Biochemist: The target is a multi-sensor hybrid histidine kinase from Pseudomonadota: MSDADLNLLPLIDDEVIVELRDVMEDGFAELINIFLQDLPVQIEQLQGAIAQGNADDLYRVAHKLKSGCGSIGAPRLTELVRRLEQAGRQKTLEGAVELLRQAETVAGETVAGLQAQLN

The starting nanobody is: QVQLQESGGGLVQAGGSLRLSCAASGTLSSNYTMGWYRQAPGKERELVAGINKFGSTKYADSVKGRFTISRDNAKNTVYLQMNSLKPEDTAVYYCAVDLNVFLDDSPLWDYWGQGTQVTVSS

The two are predicted to dock like this:
């Protein structure tokens, strides 16, 4: 059910990318590279928060990652991170390990899509 | 860890100007957003101005045209130039840092300064 809903969301939203290029101009590549540089660190922080049962850290890290994902046009990753944020906000970490596993898979696909935008 | 130190507060007459500074120390890249908040006695803390890595700014309506936020990435310092000060601007002014360069309607601030008092007399 939710996996099927996720697959309806694109990995990369081309309209967001076009708008981001227009707004950022020379800064486009820098912004994408900042996101790519931060992403593995943020994923590691999500893992740590879930392992420690730290719902507040889960919320805080997911919130910041969600804003990045939305800003660079990654709606599928955005939705998974939104669900992680909600788990942290509601202090209900049941299922967060599986959400993170899905987010890691989609993050790898998203990285490939974003790197293509830099070539 | 990052530490924030505000300076430049004080007593000034209405119509006057002050320049606040917020210097960040510790391990900090330029990949952050900084904001100035203020809290008047008996009121909730409110956003005054914010600036991101790329120089994009936001201002509270009550200060637009009078206050200017700027940043010096080399010094990890953000400034708030406050002109045409009014008694209503009297408050403790706090700086805050969000370790995030992306737009966020509801930032989660990672670090806060101790605050500096600004008092505008009639």

Structural biologist: Every structure and binding outcome here comes from computation, not experiment.

Biochemist: Numbering sequentially along each chain, what does F102L+D104V do in the nanobody?

Structural biologist: It ranks far worse than the start, our baseline. In CDR3, Phe102 nestles against target Leu31, Phe35, Gly68, Ser71 and Ile72, while Asp104 hydrogen-bonds to target His63. The mutant has no reliable placement, and either change could be responsible.

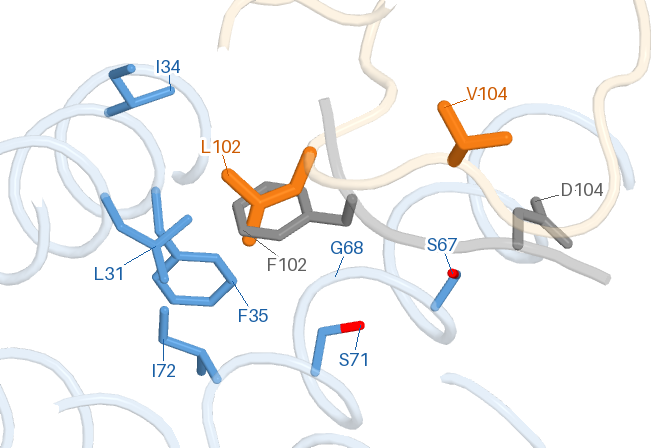
F102L+D104V near target Leu31, Phe35 and Ser67, with old side chains gray, new ones orange and target residues blue. Only one of the repeated predictions is pictured each time, with dashes for its possible hydrogen bonds; a bond that most other predictions lack is treated as absent in the text.

Biochemist: And L99D+D104S?

Structural biologist: That comes out far behind in the prediction, with no dependable binding geometry. Binder Leu99 only grazes target Lys64, whereas Asp104 rests against target His63 and Ser67, but their contributions cannot be separated here.

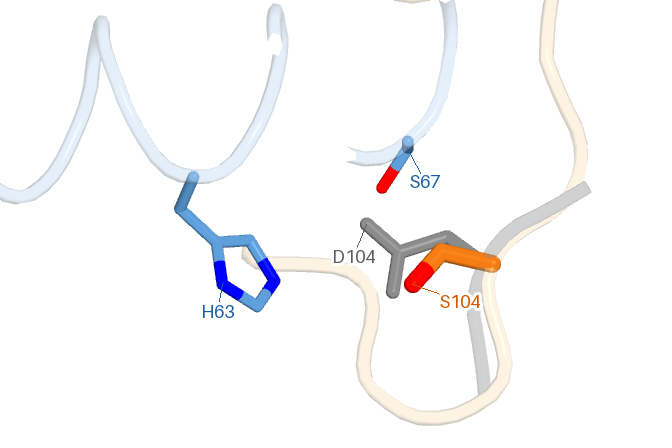
D104S beside target His63 and Ser67.

Biochemist: What about L99Y+F102Q+S106G?

Structural biologist: It is predicted to bind far worse, and its placement is uncertain. Binder Ser106 originally makes a backbone hydrogen bond with target His63. Polar glutamine may poorly suit the largely nonpolar patch under binder Phe102, though all three changes are suspects.

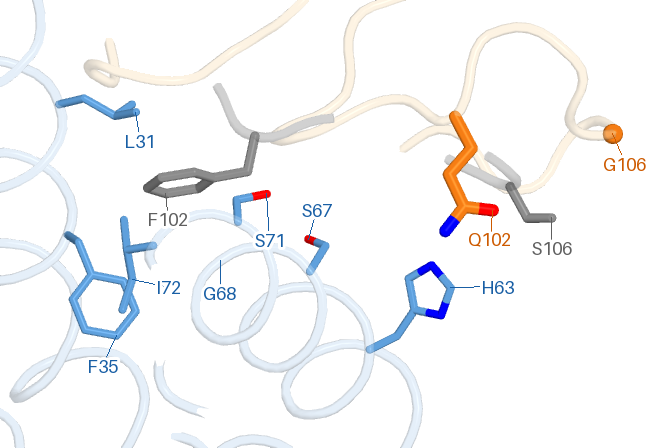
F102Q+S106G laid onto the baseline pose, near target Leu31, Phe35 and His63.

Biochemist: How does L108K fare alone?

Structural biologist: It is predicted to destabilize the complex greatly. Leu108 in CDR3 lies against target Tyr59, Arg60 and His63, with a backbone hydrogen bond to Lys64. No trustworthy pose emerges, plausibly because the target's Arg60 and Lys64 repel the added positive charge.

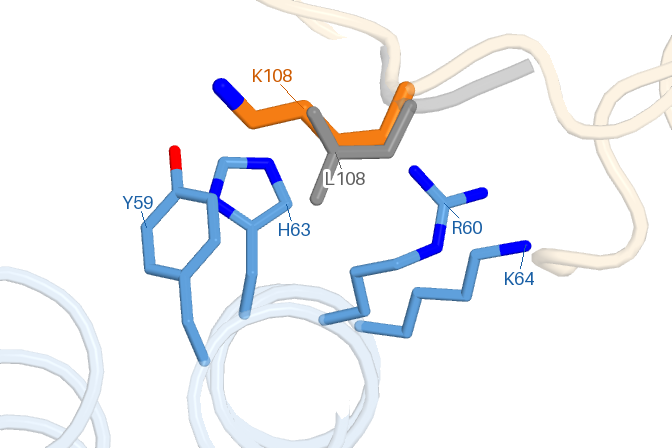
L108K laid onto the baseline pose, beside target Tyr59, Arg60, His63 and Lys64.

Biochemist: What happens with S56L+S106G?

Structural biologist: It ranks better and becomes the baseline. In CDR2, Ser56 has no lasting partner, while leucine brushes target Val23 and Met24. Binder Phe54 also gains contact with target Ile34, although binder positions 106 and 108 lose their backbone hydrogen bonds. Extra nonpolar contact may outweigh those losses, but neither change is tested alone.

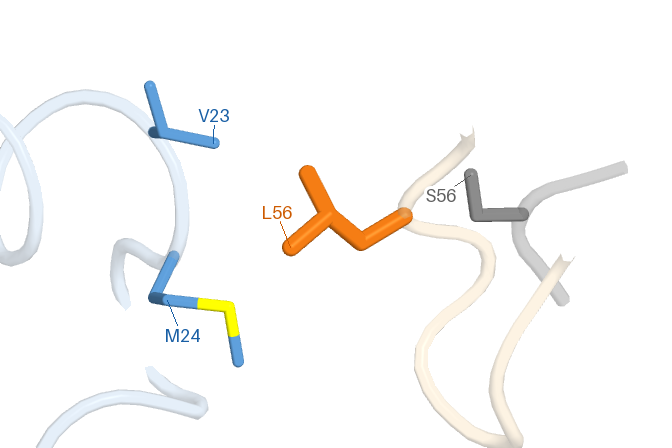
S56L beside target Val23 and Met24.

Biochemist: And F102L+L103Y on that baseline?

Structural biologist: The mutant ranks far worse and cannot be placed reliably. It removes binder Phe102's ring and adds bulk at Leu103, which makes a backbone hydrogen bond with target Ser67. Either might unsettle the loop.

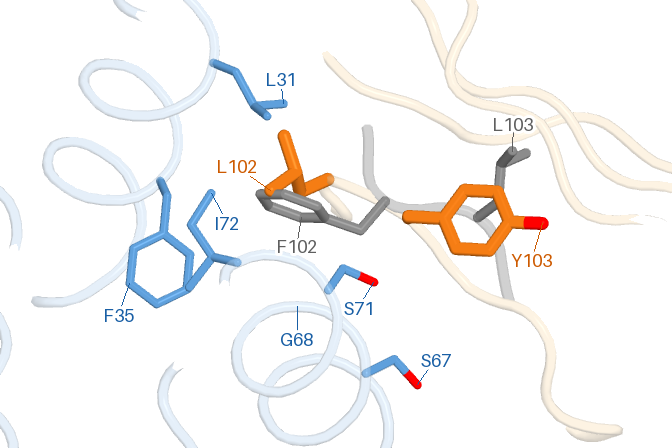
F102L+L103Y near target Leu31, Phe35, Ser67 and Ile72.

Biochemist: What does F54L+D98Q+F102L give?

Structural biologist: Predicted binding is far worse, with no credible pose. Binder Phe54 normally covers target Met24, Glu30, Leu31 and Ile34, and binder Asp98 forms a salt bridge with target Lys64. Losing that charge and both aromatic rings probably removes too much support.

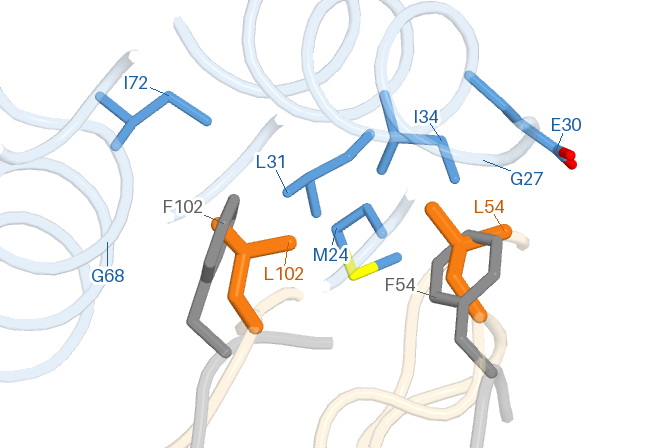
F54L+F102L near target Met24, Leu31, Ile34 and Ile72.

Biochemist: How about F54Y+L56G+L108F?

Structural biologist: It falls far behind in the prediction. The binder gains a hydroxyl at a mostly nonpolar contact, loses the leucine near target Val23 and Met24, and acquires a ring near target Tyr59. Without a dependable structure, the cause stays open.

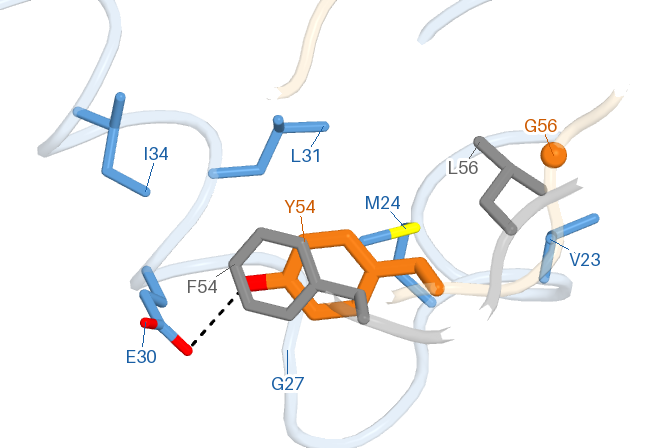
F54Y+L56G near target Val23, Met24, Glu30 and Ile34.

Biochemist: And V101P+L108M?

Structural biologist: It ranks about the same, so the baseline stays. Proline keeps valine's contact with target Leu31 and adds Ile34. Flexible methionine keeps leucine's partners, and the backbone bond to target Lys64 returns. Binder Phe102 loses target Ile72, however, so gains and losses may cancel.

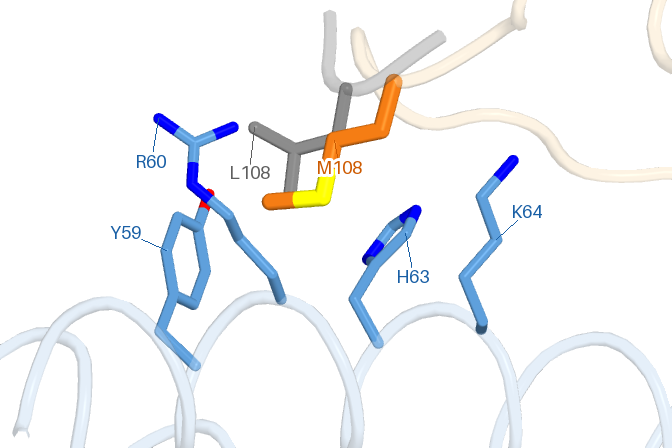
L108M beside target Tyr59, Arg60, His63 and Lys64.

Biochemist: What follows from L99S+L108V?

Structural biologist: This pair is predicted to bind worse. Ser99 lacks leucine's light touch on target Lys64, while Val108 meets target Arg60 and Lys64 but leaves Tyr59 and His63. Binder Asp104 gains a hydrogen bond to target Ser67, apparently too little to compensate. Neither change can be singled out.

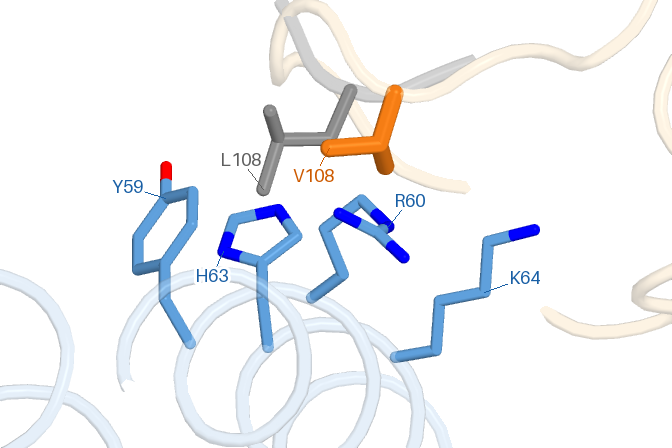
L108V beside target Tyr59, Arg60, His63 and Lys64.

Biochemist: And T33S+L103P+L108T?

Structural biologist: It comes out ahead in the prediction and is carried forward. Position 33 in CDR1 has no stable target contact either way, Pro103 keeps the backbone bond to target Ser67, and Thr108 retains only target Arg60.

Their neighbours rearrange. Binder Asp104 trades its hydrogen bond to target His63 for a salt bridge with Lys64, which binder Asp110 gives up. Binder Asp105 now bonds to target His63, and binder Val101 reaches target Ile34. Proline may stiffen CDR3 in a useful shape, but the credit belongs to the combination.

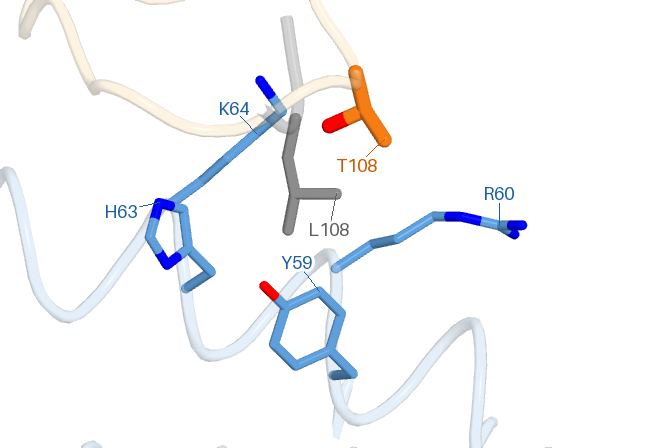
L108T beside target Tyr59, Arg60, His63 and Lys64.

Biochemist: Where does L56I+D104S+G106R land?

Structural biologist: Far behind the new baseline in the prediction, without a reliable pose. It reshapes a lightly contacting leucine, removes the Asp104 charge facing target Lys64, and puts arginine where glycine now makes a backbone bond with target His63. A more positive loop may suit this basic patch poorly.

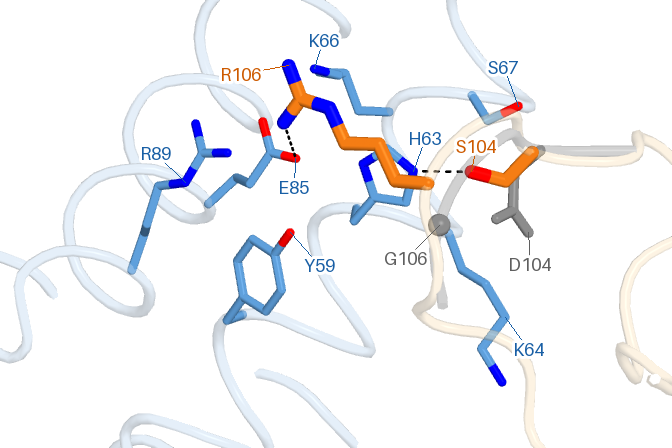
G106R+D104S near target His63, Lys64, Lys66 and Ser67.

Biochemist: What about D104S by itself?

Structural biologist: It ranks worse. Serine only skims target His63 and Ser67 and cannot replace the salt bridge to Lys64. Binder Lys53 also loses its bridge to target Glu30. New hydrogen bonds appear elsewhere, yet the result suggests that aspartate's charge is worth more.

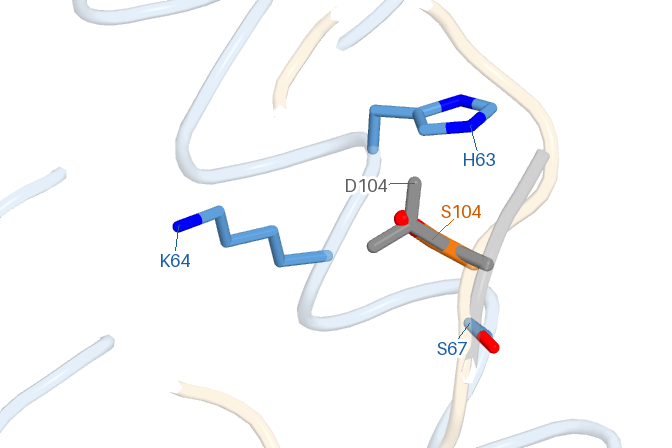
D104S beside target His63, Lys64 and Ser67.

Biochemist: And G55D+D104V+T108Q?

Structural biologist: Those changes are predicted to destabilize the complex severely, leaving its geometry unresolved. The binder again loses Asp104's charge, while gaining an acid near nonpolar target Val23 and a longer side chain near target Arg60. Each could contribute.

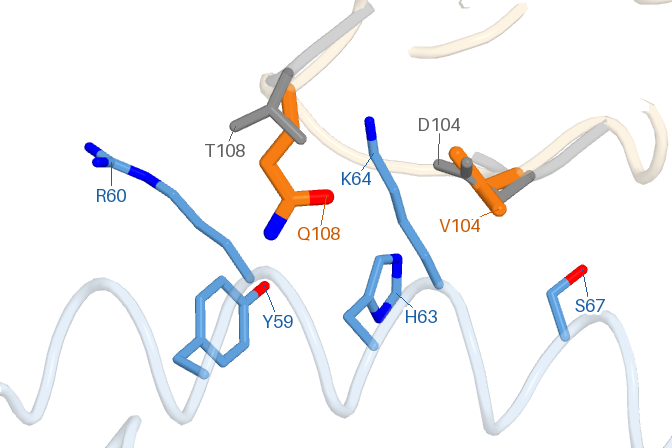
D104V+T108Q near target Arg60, His63 and Lys64.

Biochemist: What does K58I do?

Structural biologist: It is predicted to bind better and becomes the baseline. Neither lysine nor isoleucine at this CDR2 position touches the target consistently, so the contacts do not explain the gain.

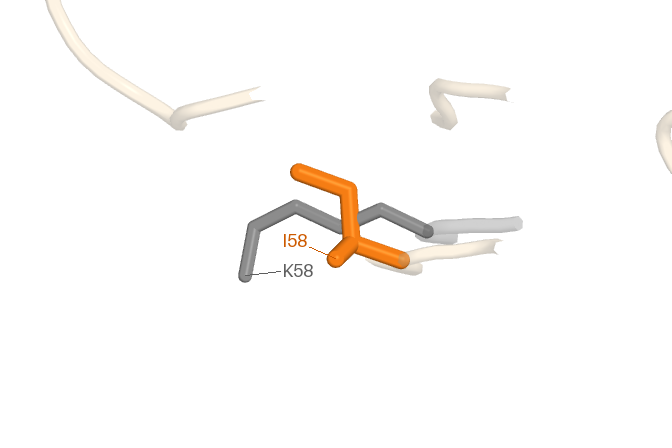
K58I, with no target residue close enough to draw.

Biochemist: How does K53N+D105N+G106H compare?

Structural biologist: It ranks far worse. Asn53 loses the salt bridge to target Glu30. Asn105 merely brushes target His63 and His106 leans against it, where both positions previously made hydrogen bonds. Binder Pro103's backbone bond to target Ser67 also disappears, along with some packing on target Gly27 and Ile34. The lost polar contacts are a likely cause.

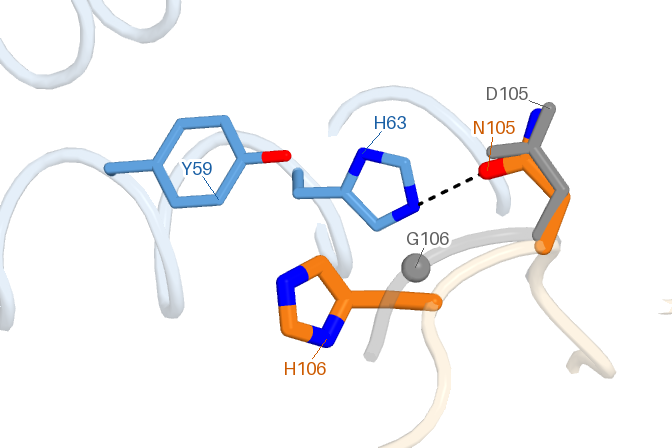
G106H+D105N beside target Tyr59 and His63.

Biochemist: And L56I+F102W+G106K?

Structural biologist: The prediction puts it far behind, with no convincing placement. Tryptophan may be too large for phenylalanine's site against target Gly68 and Ile72. But lysine also brings charge near target His63, and isoleucine alters the shape near target Met24, so the cause is uncertain.

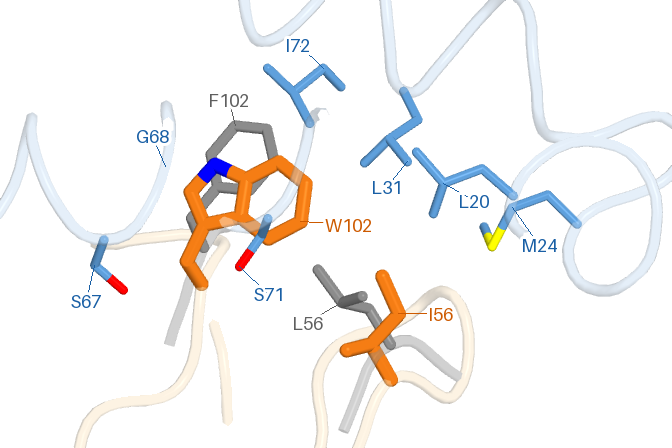
F102W+L56I near target Met24, Leu31, Gly68 and Ile72.

Biochemist: Which design is best overall?

Structural biologist: The one carrying T33S+S56L+K58I+L103P+S106G+L108T, which ranks far better than the start and has a confidently predicted interface: QVQLQESGGGLVQAGGSLRLSCAASGTLSSNYSMGWYRQAPGKERELVAGINKFGLTIYADSVKGRFTISRDNAKNTVYLQMNSLKPEDTAVYYCAVDLNVFPDDGPTWDYWGQGTQVTVSS

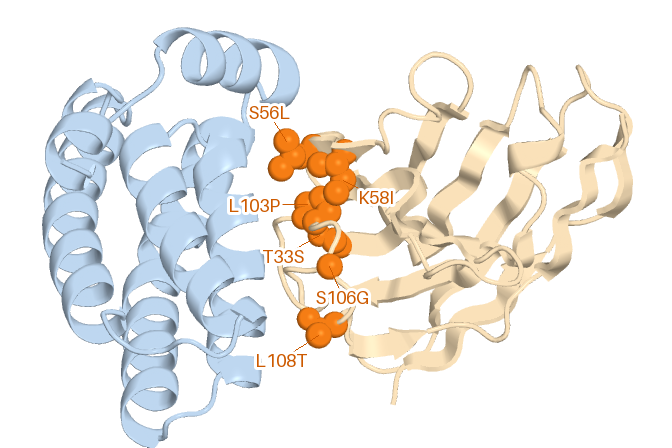
The final complex, with the target pale blue, the binder pale orange and side chains that differ from the start as orange spheres.

Biochemist: What does this target want from a binder?

Structural biologist: The predictions favor nonpolar packing around target Leu31, Ile34 and Phe35, supplied by binder Phe54, Val101 and Phe102, with binder Lys53 pairing with target Glu30 alongside. They also favor an acidic CDR3, with Asp98 and Asp104 facing target Lys64 and Asp105 facing target His63.

Binder Pro103, Gly106 and Thr108 provide backbone hydrogen bonds. Position 108 accommodates uncharged leucine, methionine or threonine in suitable combinations. Hydrophobic residues at binder positions 56 and 58 accompany better rankings, though only Ile58 is shown to help on its own.

The predictions argue against lysine at 108 and against removing Asp104's charge. Replacing either interface phenylalanine or putting a bulky, basic residue at 106 also looks risky, although that evidence comes entirely from combined changes.